Fitting a nanobody to ferrous iron transport protein A

A surface that mixes nonpolar side chains, positive charges and exposed backbone poses a chemical problem. A binder gains by covering the oily groups, but must compensate the polar ones for any water it displaces. Ferrous iron transport protein A from Clostridiaceae presents such a surface, and the binder here is a nanobody. All structures and binding changes below come from a computational assessment of predicted interfaces, and none is measured.

Target sequence: MMPLSFVNSGEVVEIIKIVGNENFVKRLMEMGFNTGSQVKMVKNSDGNLIVGLGEGRIVLGRAMAGKVMVSN

Starting nanobody: QVQLQESGGGLVQPGGSLRLSCAASGDISNIFMMGWYRQAPGHQRELVAVKVSGSRPGYTESVKGRFTISRDNARKMVYLQMNSLKPEDTAVYYCNAVRLLGRSPYSPDDEYWGQGTQVTVSS

Numbering is sequential along each chain, with no antibody scheme. Each step alters the incumbent, the best design so far, and its substitutions are carried forward only if the variant takes that place.

In step 1, with L100D in CDR3, predicted affinity falls sharply. The leucine rests against target K17, whereas the variant cannot be placed reliably. Aspartate might seem a natural partner for lysine, but lysine also has a hydrocarbon stem, which leucine probably suits better.

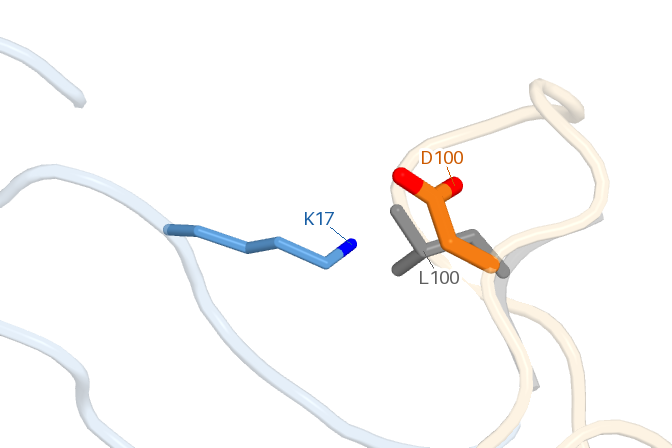
L100D is overlaid on the earlier pose beside target K17, with the old side chain gray, the new one orange and the target blue. Only one of the repeated predictions is pictured each time, with dashes for its possible hydrogen bonds; the discussion ignores those that don't recur across predictions.

Should F32L be made in CDR1, as in step 2, modelled recognition deteriorates greatly. Phenylalanine lies against target M1 and K17, and with leucine no dependable binding arrangement emerges. Both are nonpolar, so the ring's size or flatness may matter.

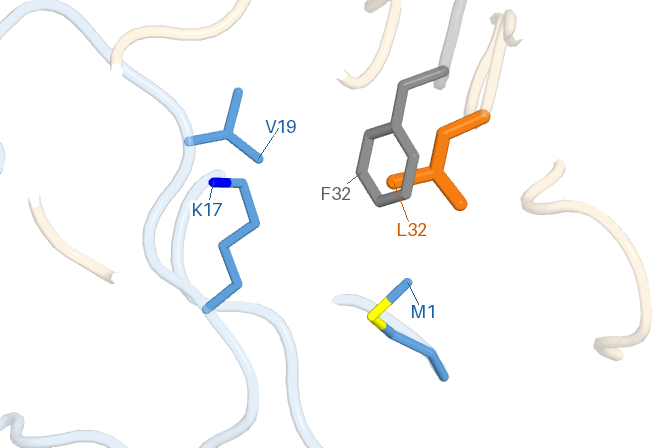
F32L is shown with target M1, K17 and V19.

Under the P108Y+E111T variant of step 3, interaction is predicted to be strongly disfavoured. In CDR3, the proline touches target N21 and E22, and the glutamate forms a salt bridge with target K67. The variant's placement is uncertain, and this step cannot apportion the loss.

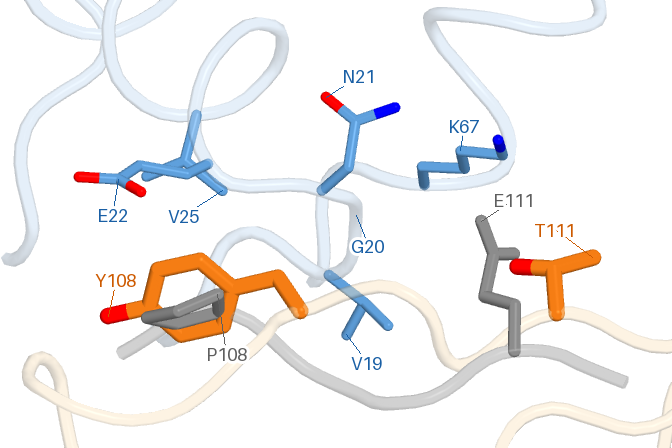
P108Y+E111T is shown with target residues including N21, E22 and K67.

Adding S55W to CDR2 in step 4 is expected to make binding much weaker. Serine only grazes target M1. Tryptophan may be too bulky here, but without a trustworthy model of the variant complex, the contacts offer no explanation.

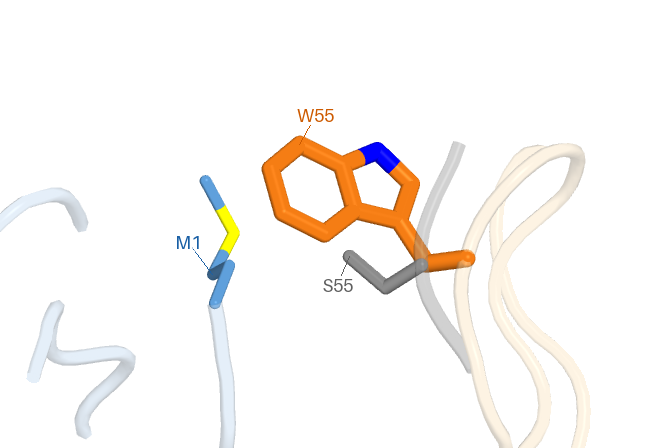
S55W is overlaid on the earlier pose beside target M1.

With E111T alone, in step 5, computed affinity falls. Threonine cannot supply the salt bridge to target K67, and the binder's position becomes doubtful. The loss is smaller than in step 3, suggesting that P108Y does harm of its own there.

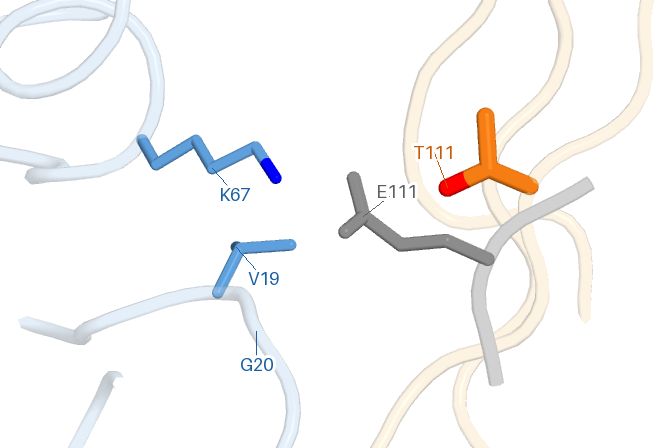
E111T is shown with target V19, G20 and K67.

Should Y106M be made in CDR3, as in step 6, predicted recognition continues essentially unaltered, and the incumbent stays. Tyrosine contacts target I18, V25, M29, N34 and T35, hydrogen bonding to the side chain and backbone of T35. Methionine retains I18, M29 and N34, while binder P105 gains a backbone hydrogen bond to target K17. The tyrosine's bonds therefore seem replaceable.

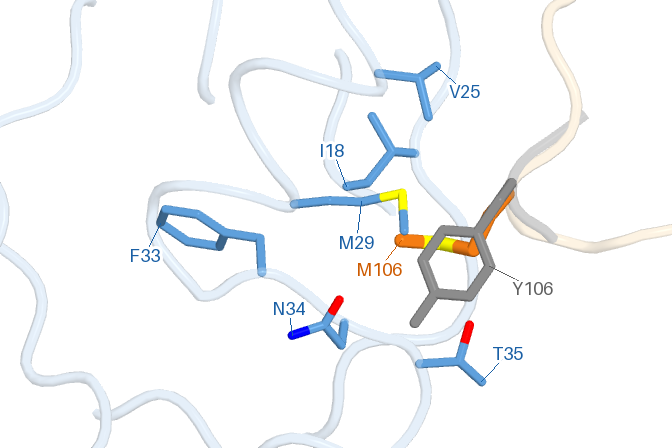
Y106M is shown with target residues including I18, M29, N34 and T35.

Under Y106R, step 7, interaction is disfavoured in the model. No convincing arrangement replaces the tyrosine's contacts. Since neutral methionine is tolerated, a positive charge may be unwelcome by this partly nonpolar patch near target K17.

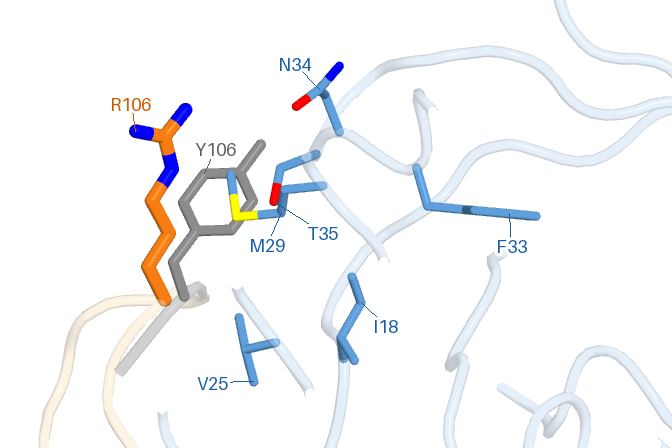
Y106R is shown with target residues including I18, V25, M29 and T35.

Adding M34V+G58A in step 8 is expected to make binding tighter, and this variant becomes the incumbent. Binder position 34, in CDR1, has no persistent target contact before or after. In CDR2, glycine only brushes target F6, whereas alanine settles against it. A methyl group meeting an aromatic ring is a plausible gain, although neither substitution is tested alone.

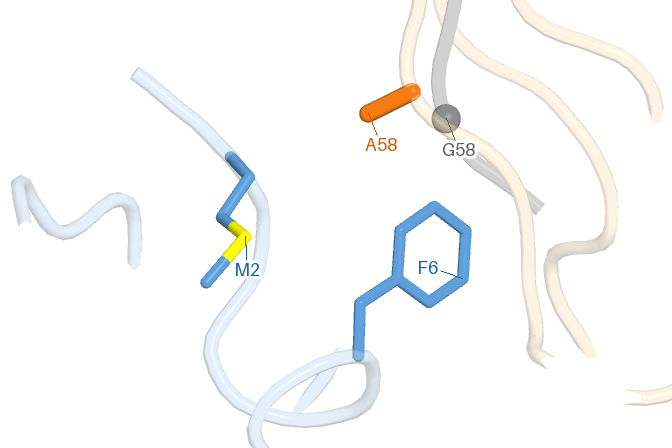
G58A is shown with target M2 and F6.

With E111D, step 9, predicted affinity rises, giving a new incumbent. Aspartate gives up glutamate's contact with target V19 but keeps the salt bridge to target K67. Binder Y37 now meets that lysine, binder V52 meets target M1, and binder R45 hydrogen bonds to target A63, backbone to backbone. The shorter acid may let the framework sit closer.

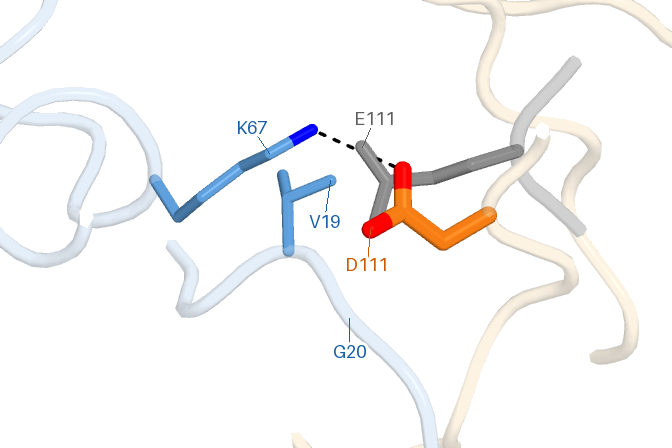
E111D is shown with target V19, G20 and K67.

Should N96W+V98F be made in CDR3, as in step 10, modelled recognition deteriorates severely. Asparagine hydrogen bonds to target K67 and valine rests on target V19, while the variant finds no reliable fit. The large rings probably crowd this region, though either could be responsible.

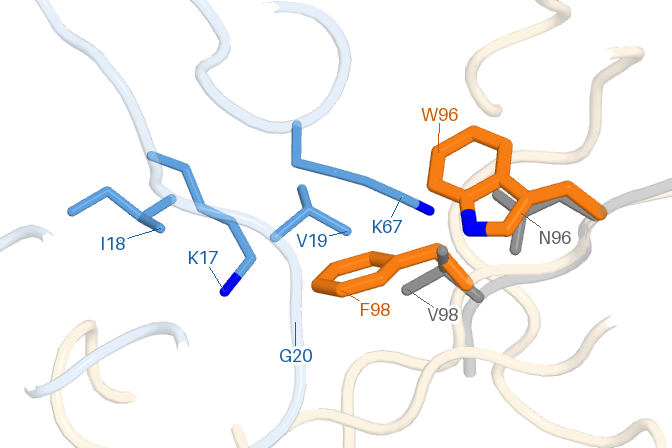
N96W+V98F is overlaid on the earlier pose near target residues including V19 and K67.

Under V98Y, step 11, interaction is predicted to be heavily disfavoured. Tyrosine keeps the contact with target V19 and reaches K67, but binder F32, Y37 and P105 lose target M1, K67 and T35, respectively. As step 10 also suggests, a ring here seems to disturb the wider fit.

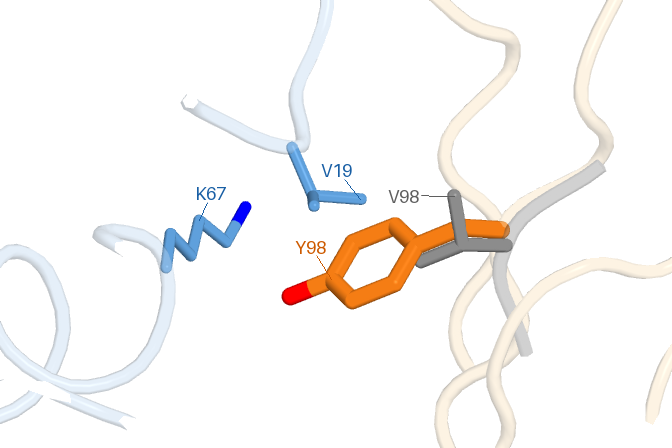
V98Y is shown with target V19 and K67.

Adding A58S+D109E in step 12 is expected to weaken binding greatly. Serine still touches target F6. In CDR3, glutamate meets target V19 and keeps a hydrogen bond to G20, but lacks aspartate's salt bridge to K17 and its backbone pairing with G20. Binder S107 also loses its backbone bond to target K17. The longer acid may displace the loop, though the serine could contribute to the loss.

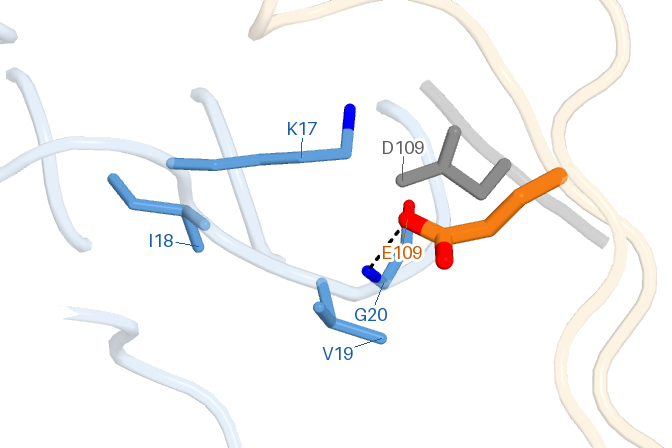
D109E is shown with target K17, I18, V19 and G20.

With P108Q, step 13, computed affinity falls. Glutamine keeps proline's contact with target N21 but not E22, and hydrogen bonds from binder S107 to target K17 and from the binder's D109 side chain to target G20 disappear. Proline's rigidity probably helps position its neighbours, which also fits step 3.

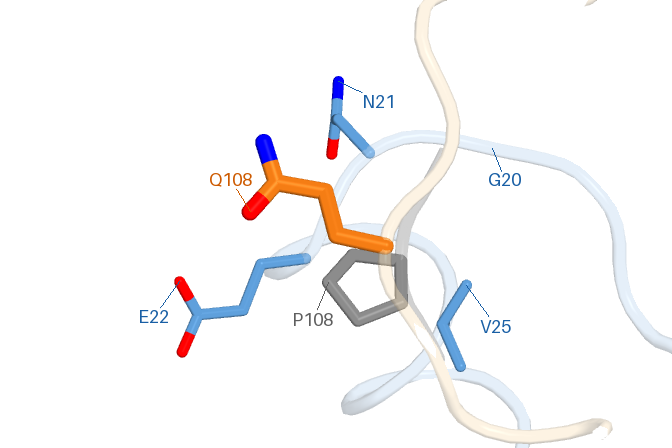
P108Q is shown with target G20, N21, E22 and V25.

Should P105W+S107N be made in CDR3, as in step 14, predicted recognition deteriorates. Tryptophan leans on target K17 where proline touches T35, and asparagine loses serine's backbone bond to K17. Binder Y106 and D109 also give up bonds to the target backbone, suggesting that the pair unsettles the loop.

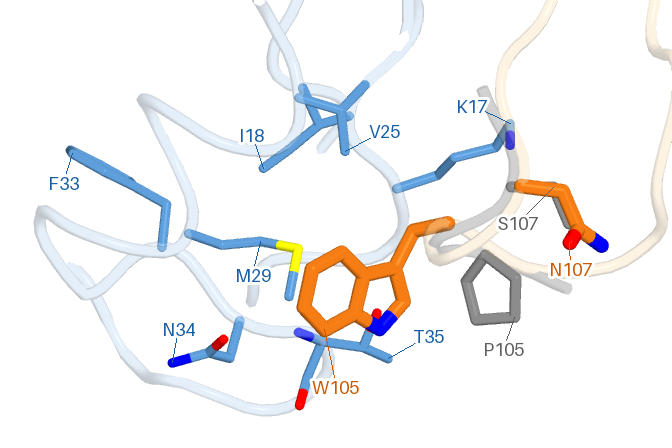
P105W+S107N is shown with target residues including K17, I18 and T35.

Under A58Y+Y59G in CDR2, step 15, modelled interaction is disfavoured. The new tyrosine extends beyond target F6 to M2 and P3, while binder position 59 stays marginal. Contacts rearrange elsewhere, and framework Q44 loses its hydrogen bond to target N48. Either added bulk or glycine's flexibility could outweigh the broader local contact.

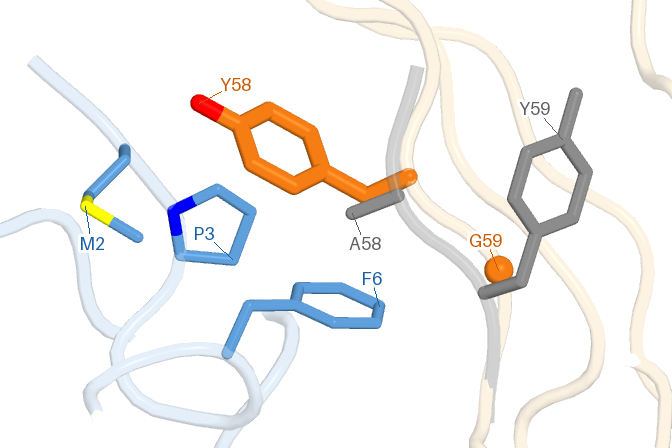
A58Y+Y59G is shown with target M2, P3 and F6, the old binder overlaid on the new pose.

Adding S107Y+D111E in step 16 is expected to make binding far weaker. Tyrosine loses serine's backbone bond to target K17. Glutamate keeps the salt bridge to target K67, but binder Y37 and N96 release that lysine, and binder R45 releases target A63. This partly reverses step 9, although the tyrosine may share the cost.

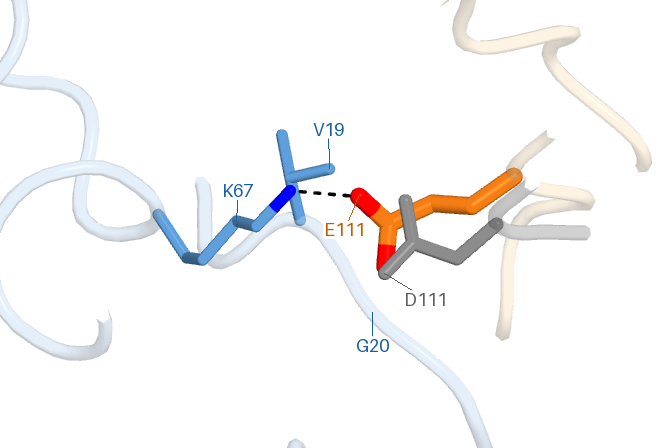
D111E is shown with target V19, G20 and K67.

With S104L+D111N in CDR3, step 17, predicted affinity drops steeply. Leucine engages target K17, which serine scarcely reaches, but neutral asparagine loses the salt bridge to target K67. The binder shifts, and its Q44 no longer bonds to target N48 or R62. The missing charge is a likely cause, given step 5, but is not isolated here.

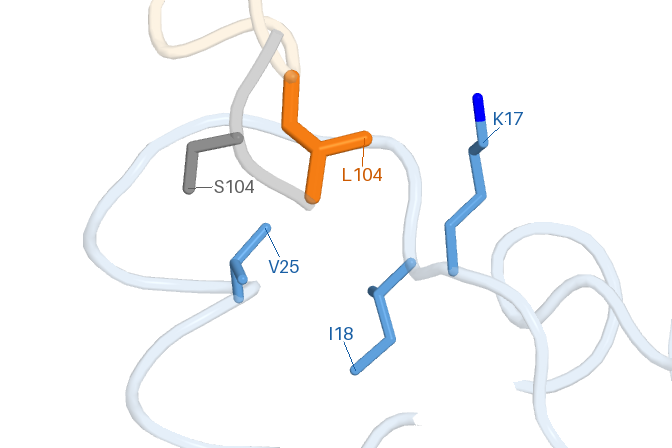
S104L is shown with target K17, I18 and V25, the old binder overlaid on the new pose.

Should Y106E+D109T be made, as in step 18, modelled recognition improves, and the variant becomes the incumbent. Glutamate abandons tyrosine's contacts with target M29, N34 and T35 and only skims K17. Threonine keeps a hydrogen bond to target G20 but forfeits the backbone pairing there and the salt bridge to K17. Binder P105 gains a backbone bond to target K17, and binder Y37 moves from target K67 to A63. Relocating the negative charge may suit the loop, but the contacts do not readily explain the gain.

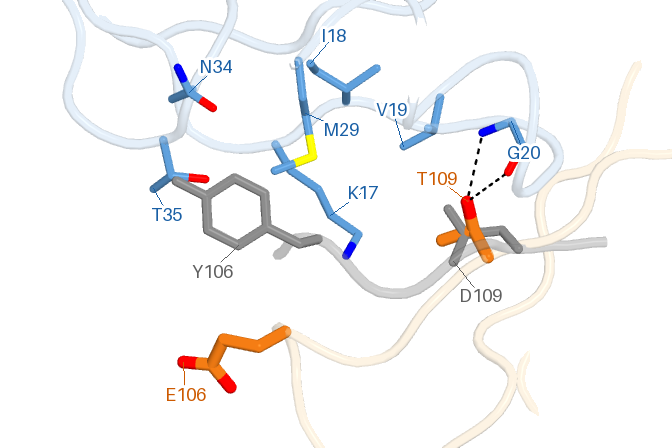
Y106E+D109T is shown with target residues including K17, G20, M29 and T35.

Under S107Y+T109A, step 19, interaction is predicted to be strongly disfavoured. Tyrosine again loses the backbone bond to target K17. Alanine bonds to target G20 through its backbone, but lacks the hydroxyl that threonine uses. Either loss may matter.

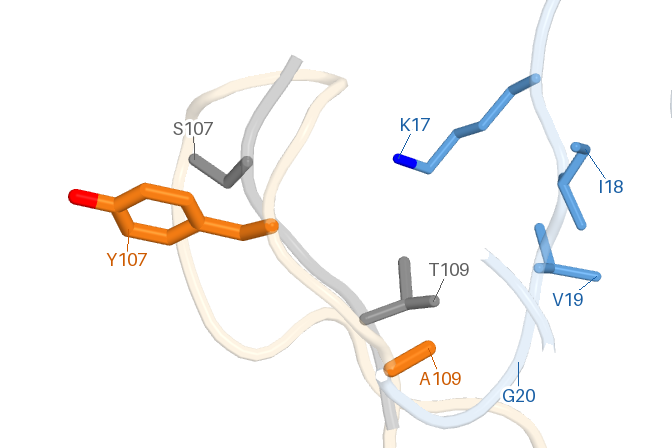
S107Y+T109A is shown with target K17, I18, V19 and G20.

The best design is thus the incumbent from step 18, carrying M34V+G58A+Y106E+D109T+E111D. Its interface is modelled with confidence, and its predicted binding is far better than that of the start.

Final sequence: QVQLQESGGGLVQPGGSLRLSCAASGDISNIFMVGWYRQAPGHQRELVAVKVSGSRPAYTESVKGRFTISRDNARKMVYLQMNSLKPEDTAVYYCNAVRLLGRSPESPTDDYWGQGTQVTVSS

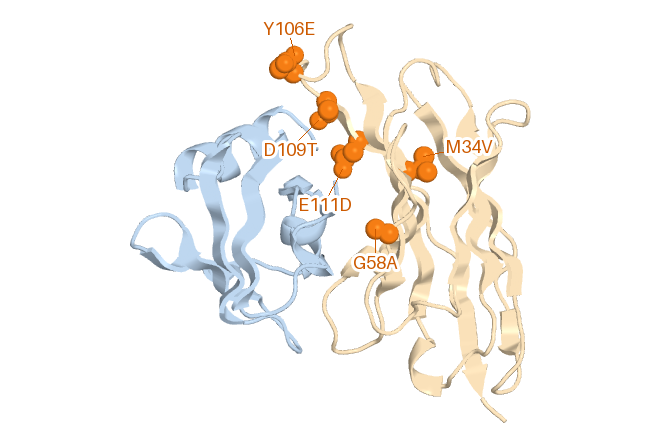
The whole final complex has the target in pale blue, the binder in pale orange and side chains that differ from the start as orange spheres.

The predictions favour a binder that uses its framework as well as its loops. Binder L47, V50, A58 and T60 cover the patch around target P3 and F6, while binder Y37, Q44, R45 and E46 meet the region of target N48, R62 and A63. In CDR3, they favour an acid at 111, preferably aspartate, for target K67, and a compact valine at 98 for target V19. Binder P105, S107, P108 and T109 form a stretch that hydrogen bonds to target K17 and G20 and appears to need small or rigid side chains. Binder E106 and T109 are supported only as a pair, as are V34 and A58.

The predictions also favour keeping binder F32 and L100, although neither has a steady contact in the final model. They argue against neutralizing binder position 111, placing arginine at 106, or introducing aromatic bulk at 55 and 98, and probably at 107 and 108. On this surface, a larger side chain often gains contact locally while losing it elsewhere.